The target is a nuclease from a Gammaproteobacteria bacterium.

Target sequence: MLAKSIYKIEAVKNIYSGDDLILLLDLGHDGLYRLTRCRLVGVDAPSTFNNDNEEAINLKNFVSKALNSSSDAYVEVSSYLNNSWLVTLYTKDKETQAYISLNQVLINNGYVFNKRPR

Starting antibody Fv, numbered sequentially along each chain: VH: QVQLVQSGGEVKKPGASVKVSCKASGYDIEFYYLSWVRQAPGQGLEWMGWIYPGLRKTNYEQKFQGRVTMTTDTSTGTAYMELRSLTSDDTAVYYCARSLYGSNPGKDISGMDVWGQGTTVTVSS VL: DIQLTQSPDSLAVSLGERATINCKSSQSLYDSTFGKNALAWYQQKPGQPPKLLIYWASTRYSGVPDRFSGSGSGTDFTLTISSLQAEDVAVYYCQQDYSNPWTFGGGTKVDIK

Predicted structure:
Amino acid sequence: MLAKSIYKIEAVKNIYSGDDLILLLDLGHDGLYRLTRCRLVGVDAPSTFNNDNEEAINLKNFVSKALNSSSDAYVEVSSYLNNSWLVTLYTKDKETQAYISLNQVLINNGYVFNKRPR
Amino acid sequence: QVQLVQSGGEVKKPGASVKVSCKASGYDIEFYYLSWVRQAPGQGLEWMGWIYPGLRKTNYEQKFQGRVTMTTDTSTGTAYMELRSLTSDDTAVYYCARSLYGSNPGKDISGMDVWGQGTTVTVSS
Amino acid sequence: DIQLTQSPDSLAVSLGERATINCKSSQSLYDSTFGKNALAWYQQKPGQPPKLLIYWASTRYSGVPDRFSGSGSGTDFTLTISSLQAEDVAVYYCQQDYSNPWTFGGGTKVDIK
């Protein structure tokens, strides 16, 4: 039996940076939820340490807006690491009703560990 | 109901600048790429660059680096493209166009699905 | 930078006949993240902005007639108009958004023979 690694986001509890969040995930078993620290796979967001980095704060706010304006969002888990899960974050576009990989949006805009021409 | 409406045509002298506007309605511009594409008379399409307003990111084609600035006013949903130091080679129709590249395949439109009507810029003495 | 080379530069086709337009990329456009090729086709009629026909190499945009189809993968792509209509007289462009800078092909003018 193959277990699903896709969980609905019930609530956003904290956003530390563009790639580091605490989410309340719906485990799908009689309303079981898990408060989970999530890191976005493939994404390297600038730090919000000292609150001096305008780009880092803008990215954090962008991720927050994307999650808050989506009527339906979920994570797909790539790895269950110590004290965090490595995930792909999907939000639903209001116009098209299609799910958008927020990870890929950030990657395409240069928030990657190994930058490439794009 | 999604549409992009551009500012009217302009006539400029060499050395001047032009700023073309593109008013978006029916969607939130912060979550889409907006490209500027131009077309000289009788010529093909030339991509100038894109802006991703929500992340304040731009990517300009090399030949326009240093001469072009793409901005947005997210409160009005309006994008702007300013091209400086105009020459007669800049005479063209300028289009804005949106795209949603980076979405999950099979559930999203990719490519430039909505285009503005075009703005003719004529550079002559 | 990725170059897109369209062929032919122009094409004359009798009404009701098949028109075939090729686009060759200097690099593969296969995006492993999406499992699709990042290639789009546009139609442009005189005095009008381009219109999206095909995206992800083979997916028809909403409202585009069934006679338009896209195929190919990697570096070689084809737009086919299975039965040319009078309203299909236009210039057709391929375009990639696989990597920056985004680029267009040179265009293919399609006329009635």

All structures here are predicted, and every effect on binding is a computed judgement of the modelled interface, not a measurement.

## Mutant 1: VH Y52Q and VL F34L

The double mutant VH Y52Q/VL F34L underperforms the starting design in silico. VH Y52, in CDR-H2, rests against target F62, V105 and N109, a largely nonpolar patch formed by two helices. VL F34, in CDR-L1, lies against target Q104. Glutamine replaces a broad ring with a flexible polar chain, while leucine stays hydrophobic but offers no flat face.

The mutant cannot be placed on the target with confidence, so its contacts are unknown. Lost aromatic packing is a reasonable inference, though the two changes cannot be judged separately. Neither is kept.

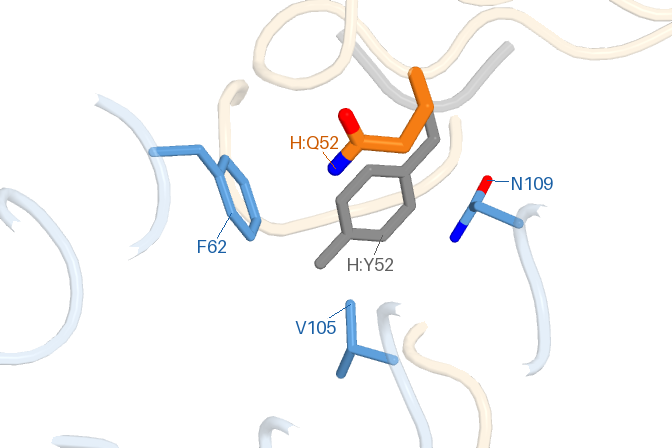
VH Y52Q beside target F62, V105 and N109, with the old side chain in gray, the new one in orange and target residues in blue. These views use one predicted model apiece and draw its polar contacts as dashes; a bond that most other predictions lack is treated as absent in the text.

## Mutant 2: VH F31L and Y101I

With VH F31L/Y101I, predicted affinity decreases sharply. In the starting design, VH F31 of CDR-H1 covers target F62, K65 and A66, along one face of a helix. VH Y101 of CDR-H3 leans on target N108 and forms a hydrogen bond with target R118.

Both replacements are smaller and aliphatic. Leucine may cover the helix less completely than phenylalanine, and isoleucine has no side-chain group for hydrogen bonding. No reliable complex emerges to show which matters more, and the starting design remains the best design so far.

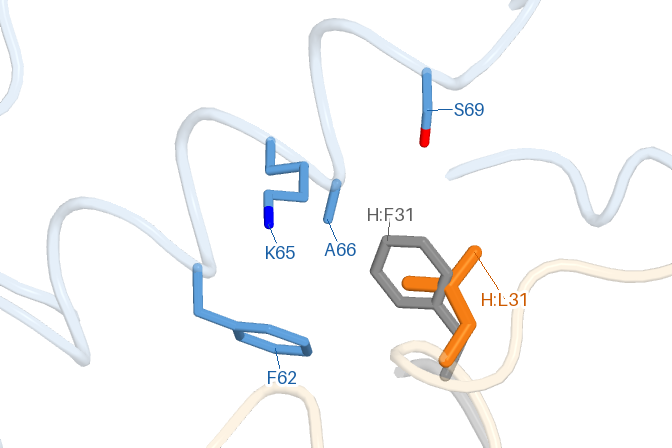
VH F31L next to target F62, K65, A66 and S69.

## Mutant 3: VH Y33L

The single change VH Y33L ranks lower than the starting design. This CDR-H1 tyrosine makes a hydrogen bond to target N109, a residue also contacted by VH Y52, L55 and K57. Leucine is shorter and has no hydroxyl to offer the asparagine's amide.

The modelled binding mode becomes uncertain. Because only one residue changes, the loss belongs to this position and suggests that hydrophobic bulk alone is insufficient here, although the roles of ring and hydroxyl remain unseparated. The tyrosine stays.

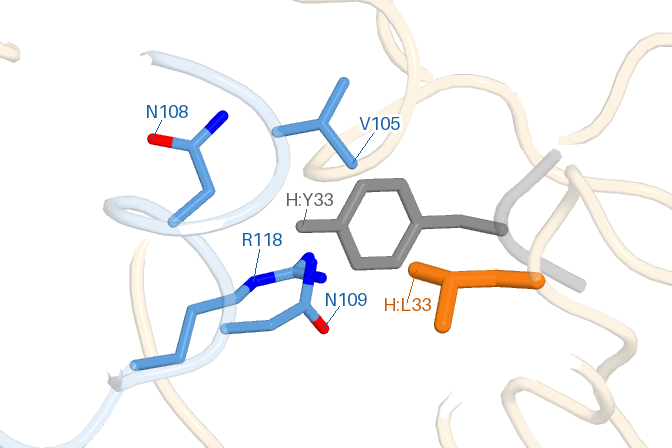
VH Y33L with target V105, N108, N109 and R118.

## Mutant 4: VH R56H

The modelled interface deteriorates markedly with VH R56H. The original CDR-H2 arginine lies along target N58 and hydrogen-bonds to it, pairing a long, flexible side chain with an exposed amide on a helix. Histidine can also form hydrogen bonds, but it is shorter, stiffer and mostly uncharged at neutral pH.

The prediction settles on no trustworthy arrangement of the two proteins. In the starting design, histidine apparently cannot stand in for arginine, perhaps because it does not reach target N58 in the same way. The change is dropped.

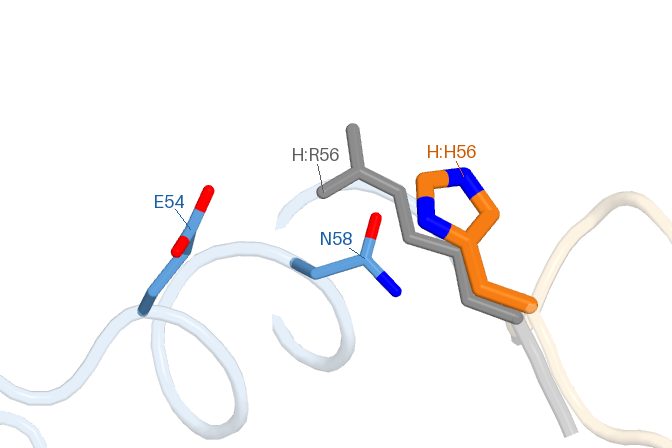
VH R56H near target E54 and N58.

## Mutant 5: VH R56G

VH R56G ranks far lower than the starting design. Glycine removes the side chain that meets target N58 and gives the CDR-H2 backbone more freedom. Again there is no dependable model of the complex.

Since glycine has no side chain to clash, crowding is an unlikely cause. The two substitutions together suggest that this particular design relies on the arginine's contact, or on its influence over the loop's shape. VH R56 is retained.

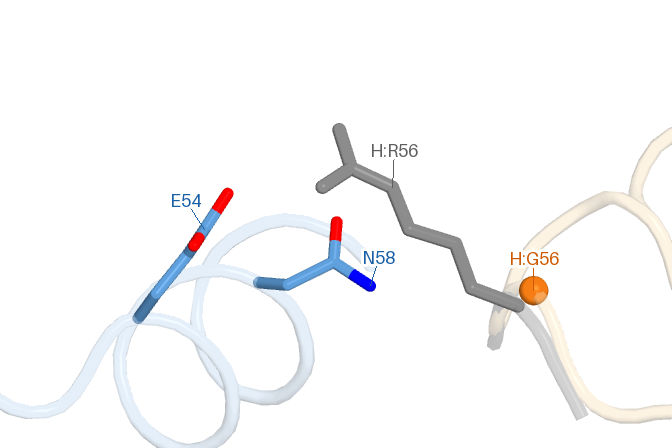
VH R56G alongside target E54 and N58.

## Mutant 6: VH Y52V and Y101E

The pair VH Y52V/Y101E is expected to reduce affinity substantially. Valine preserves nonpolar character at VH 52, but its short, branched side chain is unlikely to span target F62, V105 and N109 as tyrosine does. Glutamate at VH 101 exchanges the ring beside target N108 for a negative charge.

That charge could in principle pair with target R118, but the prediction is too uncertain to show any such contact. Either change could be responsible, and both are discarded.

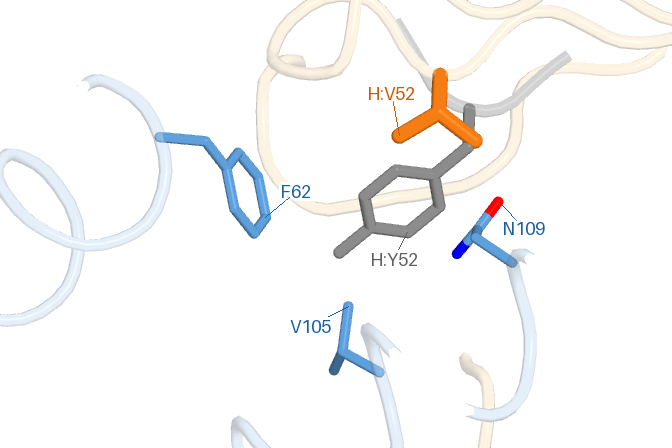
VH Y52V facing target F62, V105 and N109.

## Mutant 7: VH Y52R and L100F

VH Y52R/L100F underperforms by a wide margin in silico. Arginine is long enough to replace VH Y52, but it brings a charge to the patch around target F62 and V105, where burial would probably be costly. VH L100, in CDR-H3, only grazes target I100 in the starting design.

Phenylalanine might enlarge that contact or crowd the loop; without a credible bound structure, neither possibility can be checked. The starting design is still the best design so far.

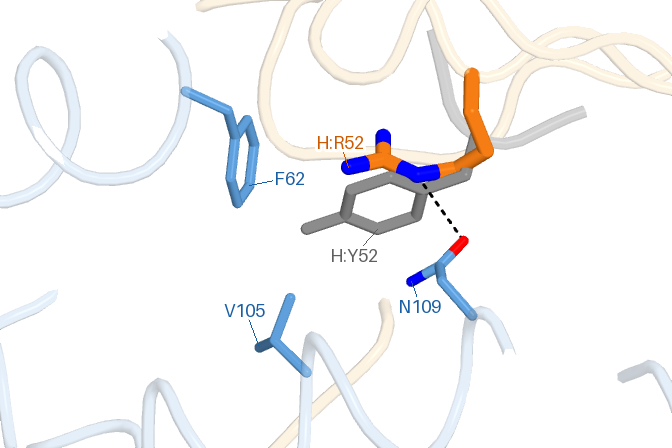
VH Y52R set against target F62, V105 and N109.

## Mutant 8: VH W50S and R98Y

Predicted affinity falls steeply for VH W50S/R98Y. VH R98, at the base of CDR-H3, forms a salt bridge with E95 in a target loop, an interaction that neutral tyrosine cannot reproduce. VH W50 of CDR-H2 makes only marginal contact with target N109, but a tryptophan can support neighbouring loops, and serine would leave most of its space empty.

The mutant's placement is unresolved. Lost charge pairing and lost internal support are both plausible explanations, and neither change is carried forward.

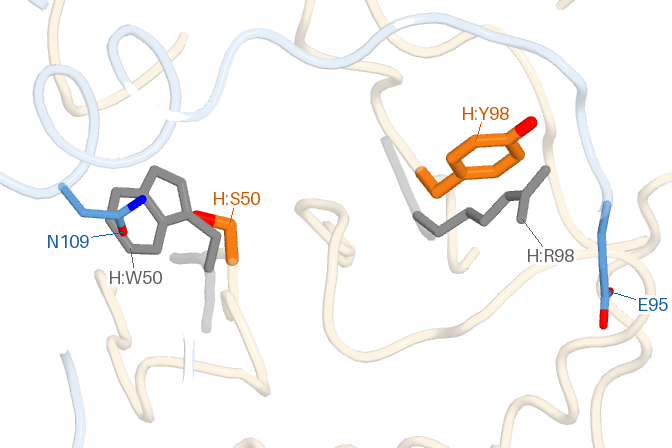
VH R98Y and W50S with target E95 and N109.

## Mutant 9: VH Y52N and G102K

The combination VH Y52N/G102K ranks much lower than the starting design. Asparagine is small and polar, an unlikely match for target F62 and V105. Lysine adds bulk and charge at a CDR-H3 glycine that just brushes target N108, and it restricts the backbone there. No convincing complex is predicted, and both changes are rejected.

Glutamine, valine, arginine and asparagine at VH 52 have each appeared in a lower-ranked mutant. This pattern points to a preference for the aromatic ring, although each came with a second change.

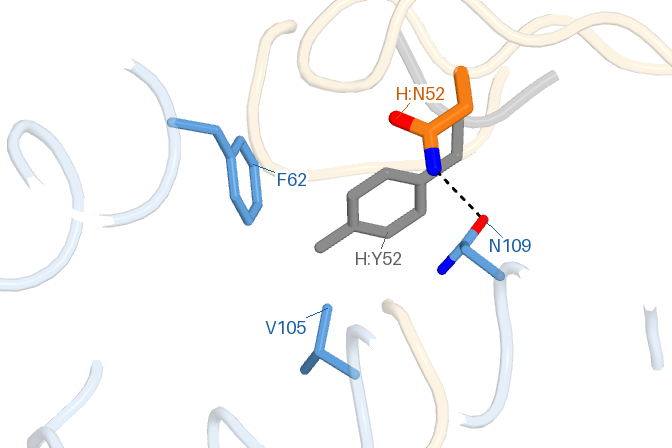
VH Y52N close to target F62, V105 and N109.

## Mutant 10: VH S103N

VH S103N outperforms the starting design in silico. The CDR-H3 serine makes only slight contact with target I100. Asparagine packs against both target I100 and V105, and its backbone forms a hydrogen bond with the backbone of target S101.

The new hydrogen bond does not use the asparagine's side-chain amide. The likely benefit is therefore a better-seated loop, with a somewhat larger residue filling space and the main chain lying where it can pair with the target. This mutant becomes the best design so far.

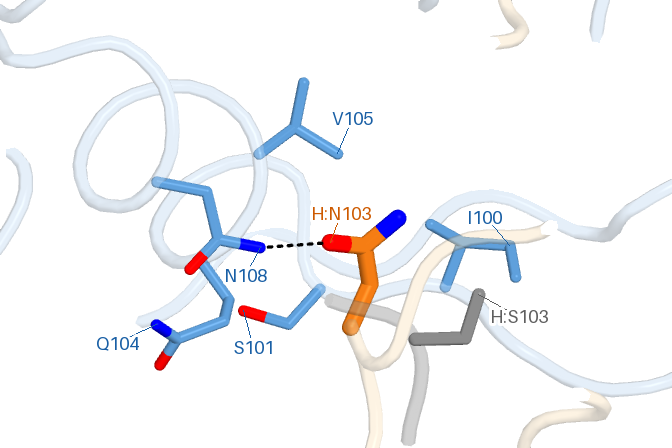
VH S103N among target I100, S101, Q104, V105 and N108.

## Mutant 11: VL N37D

Adding VL N37D leaves predicted affinity essentially unchanged. Neither the asparagine nor the aspartate at this CDR-L1 position keeps a consistent contact with the target. The two are nearly the same shape, and the added negative charge finds no target partner, which fits the neutral outcome. The change is not kept.

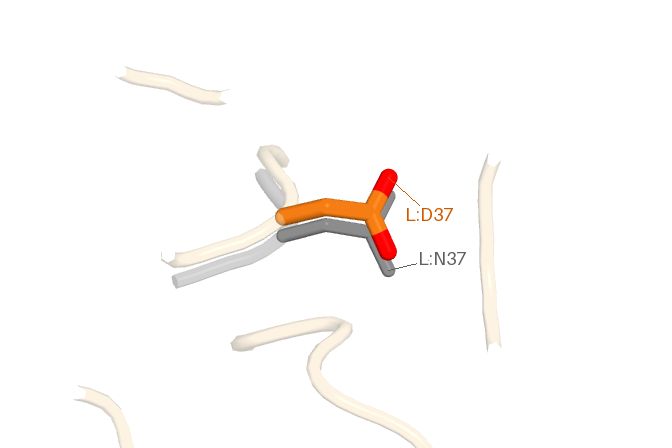
VL N37D, with no target residue near enough to be drawn.

## Mutant 12: VH Y101H and P105S

The modelled interface improves when VH Y101H/P105S is added to the best design so far. In that design, VH Y101 lies against target I100 and V105, having changed partners since the start, and VH P105 has no lasting target contact. Afterwards, the histidine only lightly touches target N108, and the serine just reaches target Y99.

These sparse contacts do not explain the gain. Replacing proline frees the backbone, and a smaller ring may let CDR-H3 settle differently, but neither change is tested alone. Both are carried forward with VH S103N.

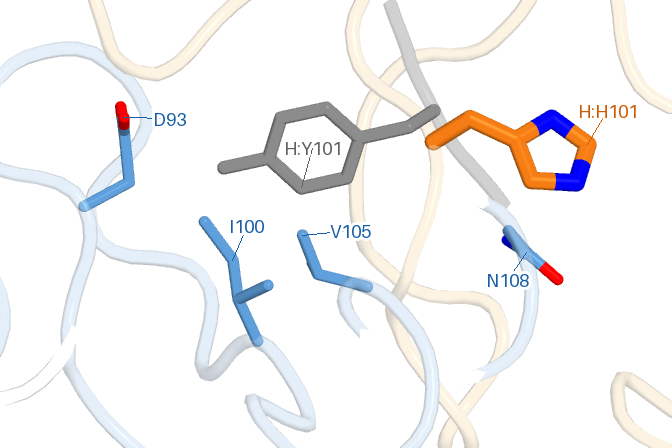
VH Y101H in the vicinity of target D93, I100, V105 and N108.

## Mutant 13: VH K107G

VH K107G is expected to enhance affinity further. The CDR-H3 lysine has no stable partner on the target, and the glycine makes only glancing contact with target Y99, too little to account for the result.

The effect is probably indirect. Glycine permits backbone angles that lysine disfavours, and removing a long, charged side chain may let the loop approach the target strand around Y99. The change joins the best design so far.

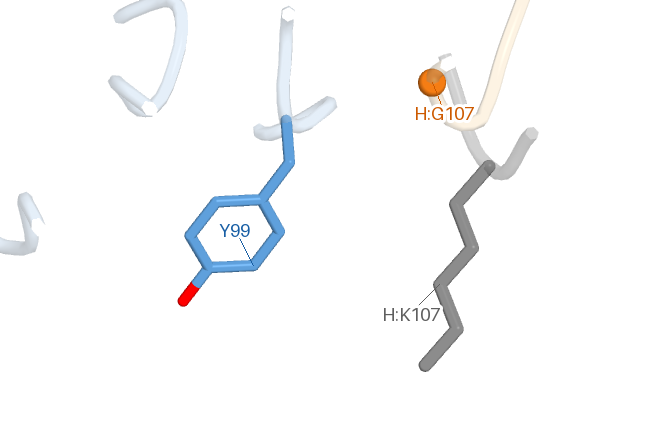
VH K107G near target Y99, with the old binder superimposed on the new pose.

## Mutant 14: VH G102S

VH G102S ranks lower than the best design so far. In that design, the backbone of VH G102 hydrogen-bonds to target N108, whereas the serine holds no regular target contact. VH L100 also loses its packing against target D93.

Other contacts appear: VH H101 packs against target N108, VH N103 hydrogen-bonds to it, and VH L55 meets target Y111. They evidently do not compensate. Even a small side chain seems to rearrange this turn, which is consistent with the poor result of the mutant containing VH G102K. Glycine stays.

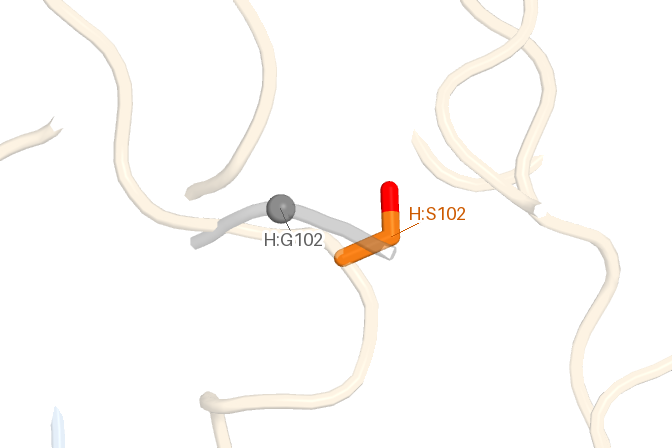
VH G102S with the old binder overlaid on the new pose and no target residue close enough to show.

## Mutant 15: VH K57N and S105Y

With VH K57N/S105Y, the modelled interface deteriorates greatly. VH K57, in CDR-H2, forms a salt bridge with target E55 while lying against target N109 and Y111. The shorter, neutral asparagine offers only a hydrogen bond to target N109.

In CDR-H3, VH S105 hydrogen-bonds to target N108 in the best design so far. Tyrosine gives up that bond and rests on target Y90 instead, while VH L100 loses contact with target D93. The new contacts appear to be a poor exchange for the old, though the loss cannot be assigned to one change. Neither is adopted.

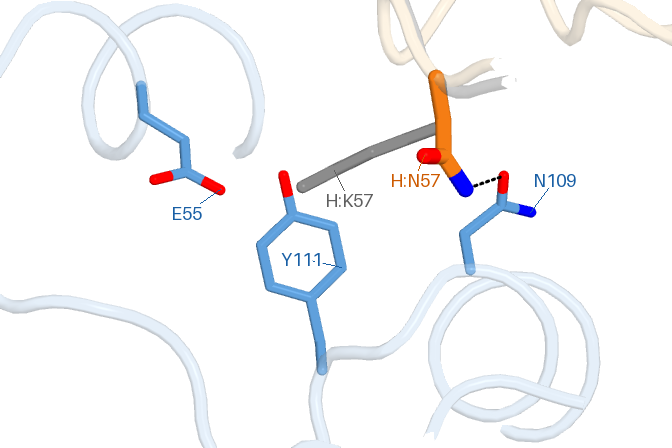
VH K57N beside target E55, N109 and Y111.

## Mutant 16: VH R56G with the altered CDR-H3

Made in the best design so far, VH R56G ranks about level with it. The arginine's packing and hydrogen bond with target N58 disappear, as do the salt bridge from VH D28 to target K65 and the contact of VH L55 with target L106. Meanwhile, the backbone of VH N103 gains hydrogen bonds to target Q104 and N108, and VH D108 packs against target Y99.

The same change is very costly in the starting design. The altered CDR-H3 may provide enough anchoring to make the arginine dispensable, showing how a residue's predicted importance can depend on the rest of the interface. With no gain, the change is not kept.

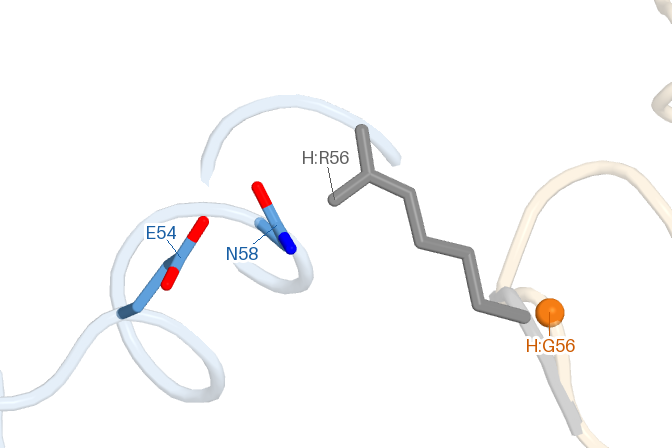
VH R56G in the design with the altered CDR-H3, near target E54 and N58.

## The resulting design

The best design overall carries VH Y101H/S103N/P105S/K107G, all in CDR-H3. It ranks far higher than the starting design, and its interface is predicted with confidence.

Final sequence: VH: QVQLVQSGGEVKKPGASVKVSCKASGYDIEFYYLSWVRQAPGQGLEWMGWIYPGLRKTNYEQKFQGRVTMTTDTSTGTAYMELRSLTSDDTAVYYCARSLHGNNSGGDISGMDVWGQGTTVTVSS VL: DIQLTQSPDSLAVSLGERATINCKSSQSLYDSTFGKNALAWYQQKPGQPPKLLIYWASTRYSGVPDRFSGSGSGTDFTLTISSLQAEDVAVYYCQQDYSNPWTFGGGTKVDIK

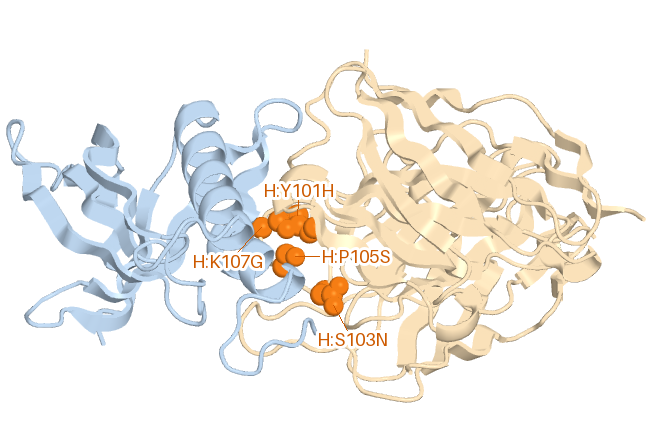
The whole final complex, with the target in pale blue, the binder in pale orange and side chains that differ from the start as orange spheres.

## What the target wants from a binder

The predictions favor aromatic and hydrophobic cover for the target's helical surface: VH F31 over target F62, K65, A66 and S69, VH Y52 over target F62, V105 and N109, and VH L55 against target L59, F62 and L106. VH Y33 supplies hydrogen bonds to target N108 and N109, and VL F34 adds packing against target Q104. Around these, the models place complementary charges, with VH D28 and E30 at target K65, VH K57 at target E55, and VH R98 at target E95. Several of these preferences rest only on modelled contacts or paired changes.

In CDR-H3, the predictions favor glycine at VH 102 and 107, asparagine at VH 103, and histidine with serine at VH 101 and 105. This loop engages target N108 through VH G102, N103 and S105, while VH L100, H101, D108 and I109 meet the target between D93 and I100.

The results argue against replacing the CDR-H1 and CDR-H2 rings that face the target, giving up the salt bridges at VH 57 and 98, or adding a side chain at VH 102. Arginine is the safer choice at VH 56, where glycine is tolerated in silico only after CDR-H3 has been altered.